# A minibinder against the helical face of a RidA family protein

The covered surface of the target, a RidA family protein from Pseudomonadota, consisted mainly of two helices and the loops that follow them. Acidic side chains lay there among alanines, leucines and a tryptophan, and the 74-residue minibinder rested its β-sheet across them.

Target sequence: MIQRFEVGKRLSEMAVFNRTVYLSGQVAEDSSASIQVQTSQVLAAIDDLLAQAGSDKTRILHAQIFLRDLGDFAAMNQVWEEWLVEGHAPTRATVQAALADPKWKVEIVVVAAA

Starting binder: RVEFRPLRRKRKAKLLLMMVFKAYDEDGNLRQYTVYVFEDKGEVWAKVFVYDEDGRLVELGELTLEELIELINQ

Predicted complex (target, then binder):
């Protein structure tokens, strides 16, 4: 059975199936903020959603990171690495992409174990 | 001492900062805390996620600013 969380007209923020959690791509609420603040906001949303599913950031299997500007790679990584629990880094890819709102600096798509 | 209230469902508040620190709890267990501090309509409050040494999430919830200060200082 598929469980869906925060279901809207266009997407669900999260779905759970077969003990696996899928998040929609998360973006910052304050799109005028620096890369550090936008990354922190994205990570806060991920933590909140995973908790709703009884999961947490140590159970993330894969993270796909999209950066509007690769010049932000080091700053995003600083926040990401501080956020991680030692020994529990997920698999990860980071690539440049134009994001749907030009003010968004980062978007992260997460798959986790439930 | 500090008791965590359940997370609110609203996620749309202004994030002031994220901080991560390690500290021993009252029982001597090393914990890692991820803390998000939010502001909404003049109210400042925090979401806190607590991990044990094995990486398990062992506690989570919301604190007032005063409770967060108490947590950091214990």

All structures and outcomes are computational predictions, and no effect on binding has been measured experimentally.

## The central strands and nearby loops

The first mutant, K47H with Y51Q, scored below the starting design. On the binder's third strand, Lys47 had formed a salt bridge with target Asp48, and Tyr51 had lain against target Asp56, Lys57, Thr58 and Val85. Histidine only grazed Asp48, and glutamine only Val85. Losing the charge pair, the ring's broad surface or both could account for the result.

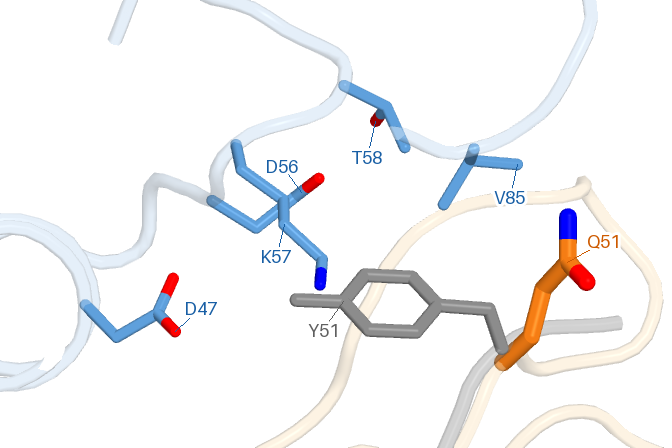
Y51Q, with the old side chain in gray, the new in orange, and target residues including Asp56, Lys57, Thr58 and Val85 in blue. These views use one predicted model apiece and draw its polar contacts as dashes; the text follows the consensus of the predictions, so the two can differ.

V20K with Y36K brought a large predicted loss. Binder Val20, on the first strand, had touched target Glu82. Binder Tyr36, on the second, had nestled against target Leu43, Ala44 and Asp47, hydrogen bonding to Asp47, Trp83 and the Leu43 backbone. The mutant could not be placed reliably, which suggested that nearby acids were not enough to make this pair of lysines fit.

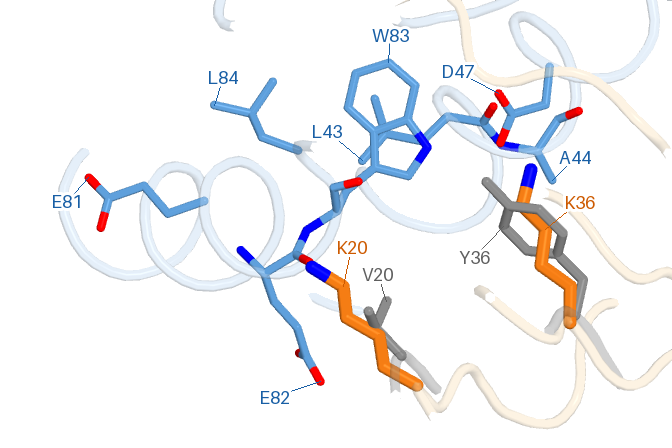
Y36K and V20K, overlaid on the parent's pose, near target Leu43, Asp47, Glu82 and Trp83.

The loop changes L7Y and D54L were expected to reduce affinity. Both original residues had only brushed the target. Binder Tyr7 now hydrogen bonded to target Asp48, and the backbone of binder Leu54 to target His88, so the contacts did not explain the loss.

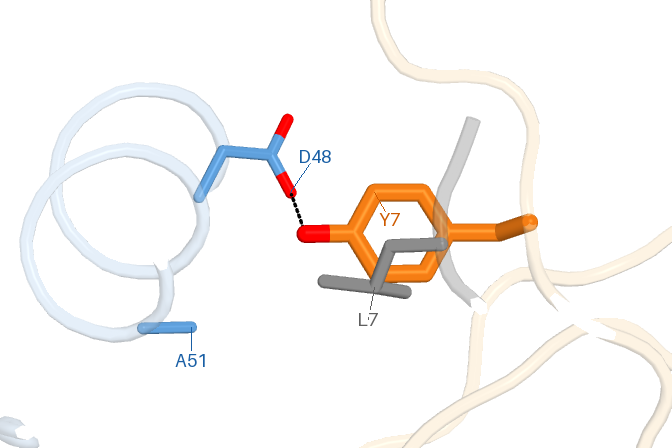
L7Y beside target Asp48 and Ala51.

A mutant carrying V20R and K47Y scored far below the parent sequence. Binder Arg20 added hydrogen bonds to the backbone of target Glu82 and Leu84, but Tyr47 offered nothing lasting in place of the salt bridge. Binder Gln32 and Tyr36 also lost their bonds to the target backbone. The arginine's new bonds apparently could not compensate.

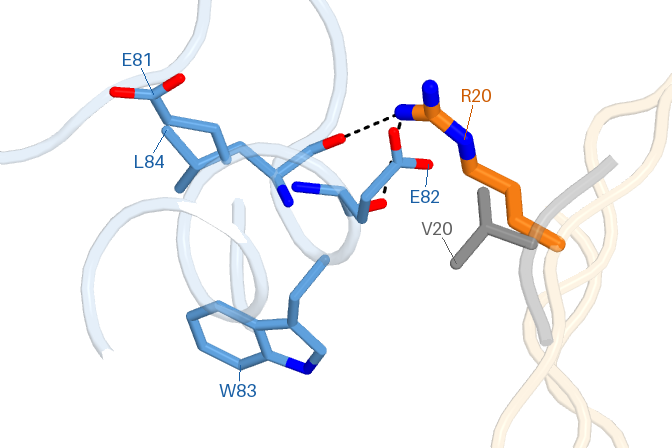
V20R beside target Glu81, Glu82, Trp83 and Leu84.

Pairing F38Y with L60P gave a predicted loss. Either ring at binder position 38 only skimmed target Ala44, while Pro60 gave up a faint contact with target Ala51. Proline lacks a backbone NH and may have disturbed the fourth strand, although its effect was not isolated.

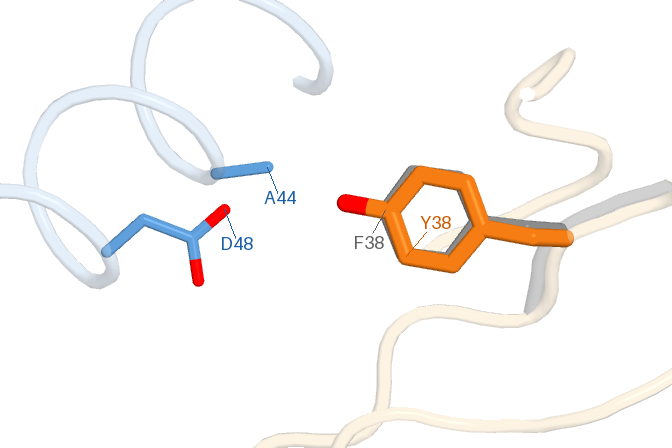
F38Y near target Ala44 and Asp48.

## The patch around target Trp83

M18F with A23K was expected to enhance affinity, and this mutant became the parent sequence. On the binder's first strand, Met18 had rested on target Trp83, whereas phenylalanine also reached target Ser40, Val79 and Glu82, spanning both helices. Binder position 23 made no lasting contact before or after, so the broader ring was the likelier, though unproven, cause.

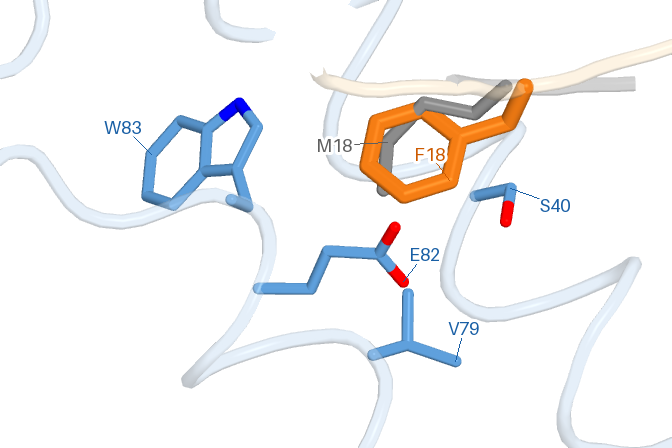
M18F among target Ser40, Val79, Glu82 and Trp83.

F18G with T34S led to a large predicted loss. Binder Ser34 kept the threonine's hydrogen bond to target Lys57, but Gly18 left the Trp83 patch uncovered, and binder Tyr36 lost its hold on target Leu43. Glycine, a poor strand former, may have loosened the sheet as well as removing the ring.

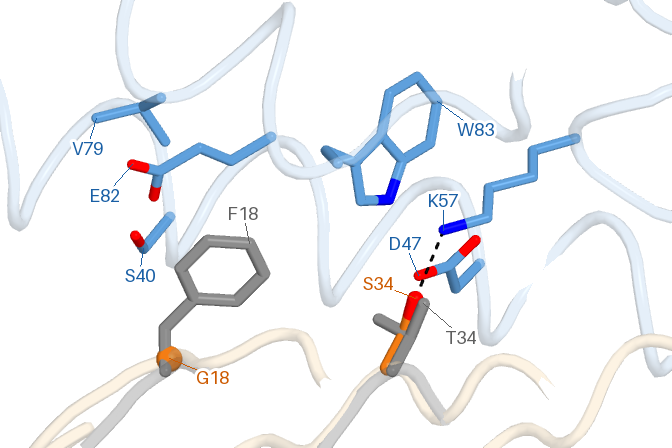
F18G and T34S with target Ser40, Lys57, Glu82 and Trp83.

The F18H and Y51E mutant scored far below the parent sequence. Its placement was too uncertain for new contacts to be read. Histidine brought polarity to the site facing target Trp83, and glutamate replaced a ring beside target Asp56 with a like charge. Either could have been unfavorable.

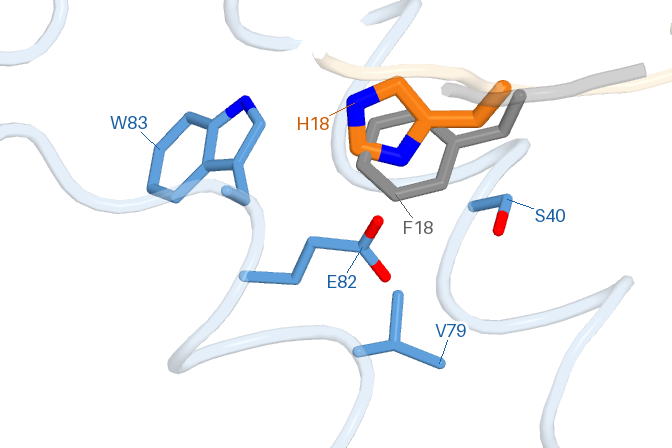
F18H, overlaid on the parent's pose, among target Ser40, Val79, Glu82 and Trp83.

## The rim and the two target helices

Together, L7I, Q32S and F49Y left predicted affinity about the same. Binder Tyr49 stayed against target Asp47 and added a hydrogen bond to the Asp48 backbone. However, the shorter Ser32 no longer bonded to target Leu84, binder Lys47 lost its salt bridge, and Ile7 remained marginal. Gains and losses may have canceled, and the changes were not kept.

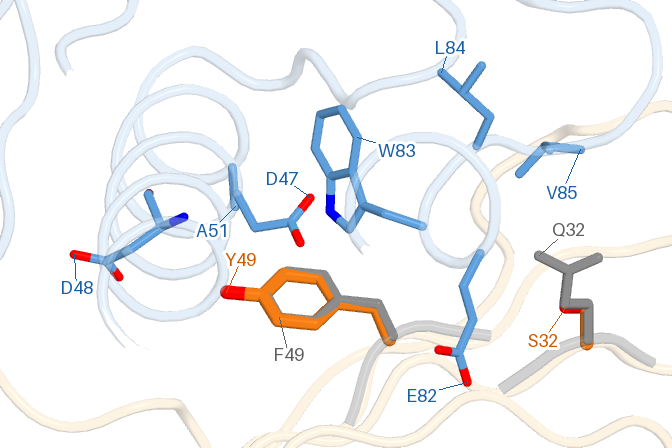
F49Y and Q32S with target Asp47, Asp48, Ala51 and Leu84.

K10G with E66D scored level with the parent sequence and was not carried forward. Neither binder position, one in a loop and the other in the helix, engaged the target consistently in either form.

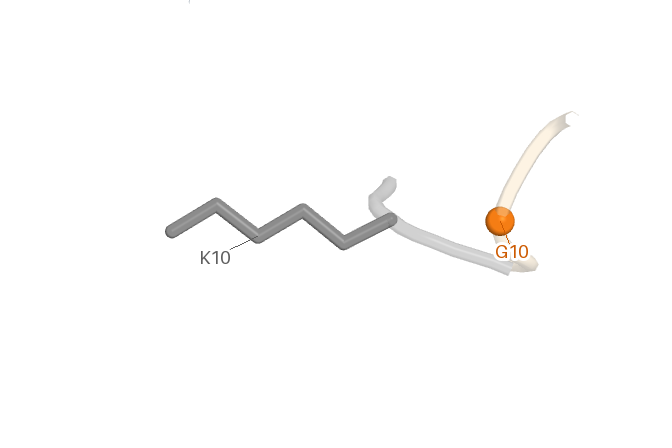
K10G, with no target residue near enough to show.

Combining F18M, G55A and L60F produced a predicted gain and a new parent sequence. Binder Ala55 kept the backbone hydrogen bond to target Thr58 and now leaned on target His88, while Phe60 settled against target Ala51, which leucine had hardly reached. Binder Leu7 also closed on target Asp48. The added packing seemed to outweigh methionine's smaller footprint and the loss of hydrogen bonds to target Leu84 and His88.

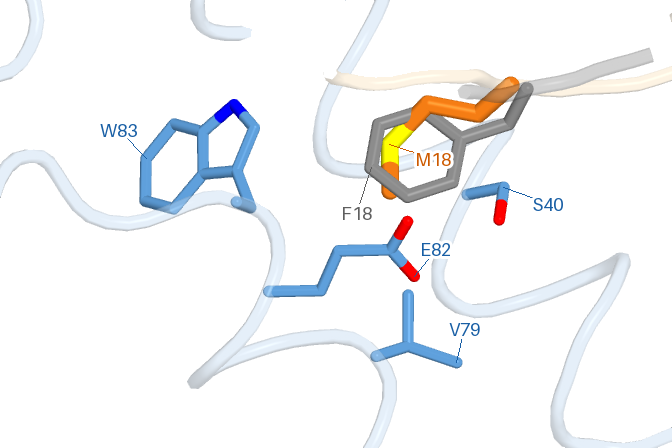
F18M among target Ser40, Val79, Glu82 and Trp83.

M18F with F49W scored above that parent sequence, and both changes were kept. Binder Phe18 recovered target Ser40 and Val79. On the third strand, Trp49 covered target Asp47, Asp48 and Ala51, where phenylalanine had covered only Asp47. Wider aromatic coverage of the helices plausibly explained the gain, even though binder Ala55 lost its bond to target Thr58.

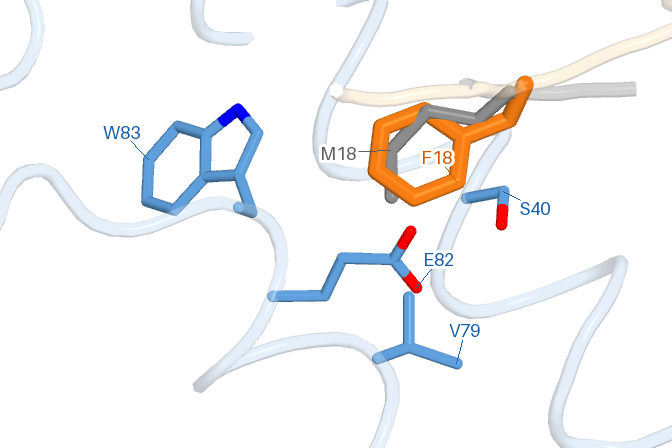
M18F facing target Ser40, Val79, Glu82 and Trp83.

Q32H with W49K was expected to reduce affinity sharply. Binder Gln32 had by then only skirted target Leu84 and Val85, whereas Trp49 had lain across a helix. No dependable arrangement emerged for the mutant. Removing the indole was the more probable cause, since a flexible lysine offers little flat surface even where its charge suits the surroundings.

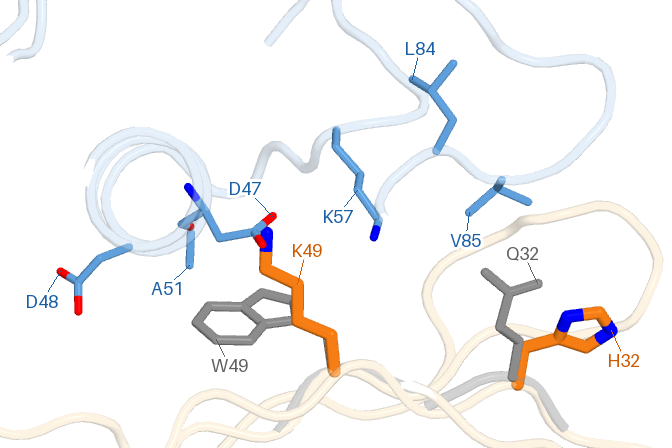
W49K and Q32H, overlaid on the parent's pose, near target Asp47, Asp48, Ala51 and Leu84.

For F38Y with W49F, the result was a predicted loss. Binder Phe49 retained target Asp47 but gave up Asp48 and Ala51, and Tyr38 stayed at the fringe of target Ala44. Elsewhere, binder Ala55 regained its bond to target Thr58, and Lys12 left target Glu29. This fitted a preference for tryptophan at position 49, but F38Y had appeared in an earlier losing mutant and could have contributed.

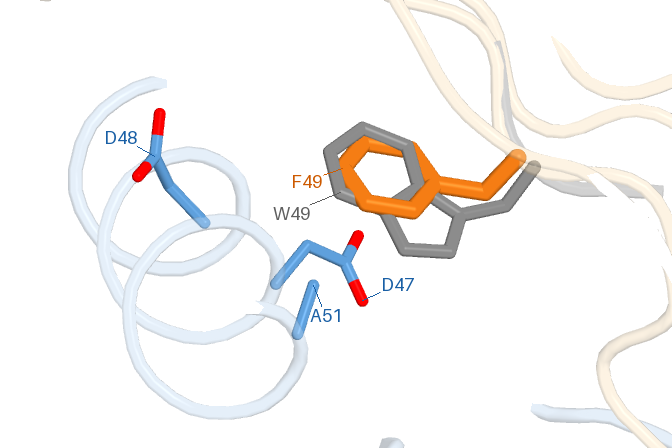
W49F over target Asp47, Asp48 and Ala51.

## Outer contacts and the charge pair at target Asp48

The mutant with K12E, L15A and L57K scored below the parent sequence. Binder Glu12 drew back from target Glu29, perhaps through charge repulsion, and the shorter Ala15 kept target Gln41 but lost Ser40. Binder Lys57 stayed against target Asp56 and added a hydrogen bond to the Ser55 backbone, which apparently did not make up the difference.

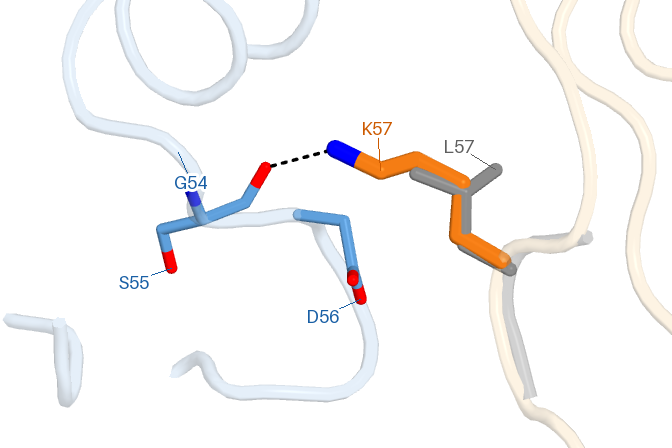
L57K beside target Gly54, Ser55 and Asp56.

Q32V, F38I and K47V together gave a large predicted loss. None of the new β-branched side chains held contact with the target. The salt bridge to target Asp48 disappeared, as did the packing of binder Tyr36 against target Leu43. Because binder positions 32 and 38 had been marginal, the removal of Lys47 was a reasonable suspect, although an earlier mutant had lost the same bridge without a net cost.

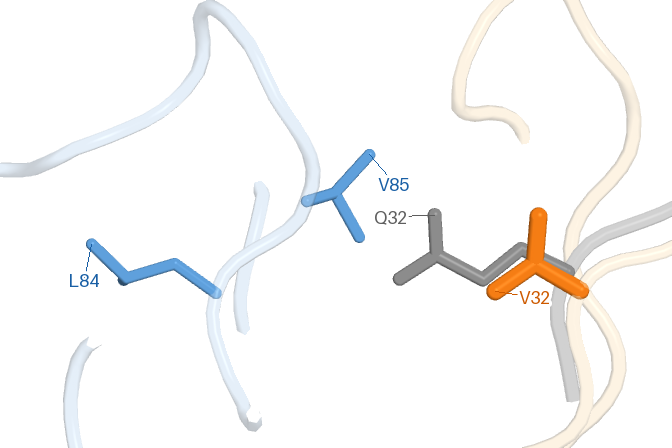
Q32V near target Leu84 and Val85.

## The interface as a whole

The best design came from the M18F and F49W mutant and scored far above the start, with a confidently modeled interface. In all, it carried M18F, A23K, F49W, G55A and L60F.

Final binder: RVEFRPLRRKRKAKLLLFMVFKKYDEDGNLRQYTVYVFEDKGEVWAKVWVYDEDARLVEFGELTLEELIELINQ

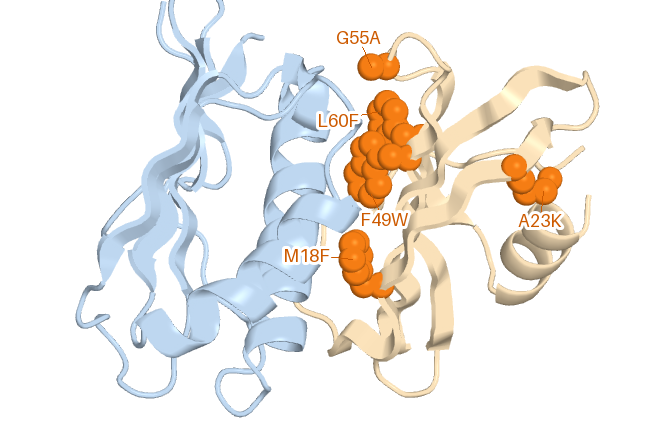
The final complex, with the target in pale blue, the binder in pale orange, and side chains that differ from the start as orange spheres.

The predictions favored a sheet presenting broad aromatic side chains: Phe18 at target Trp83, Trp49 across target Asp47, Asp48 and Ala51, and Phe60 beside that same alanine. They also favored keeping binder Tyr36 for packing and hydrogen bonds between the helices, Tyr51 over the target's Asp56 loop, and a positive Lys47 opposite target Asp48. Binder Leu15, Val20 and Ala55 supplied nonpolar contacts around this center. Since the changes always came in groups, each preference remained an inference.

The predictions disfavored mutants that traded the central rings for charged or small residues, replaced binder Lys47, or put glycine or proline into the strands. Despite the target's acidic face, mutants with a new positive charge at binder position 20, 36 or 49 all scored far below their parent sequence, suggesting that close packing should take priority over added charge.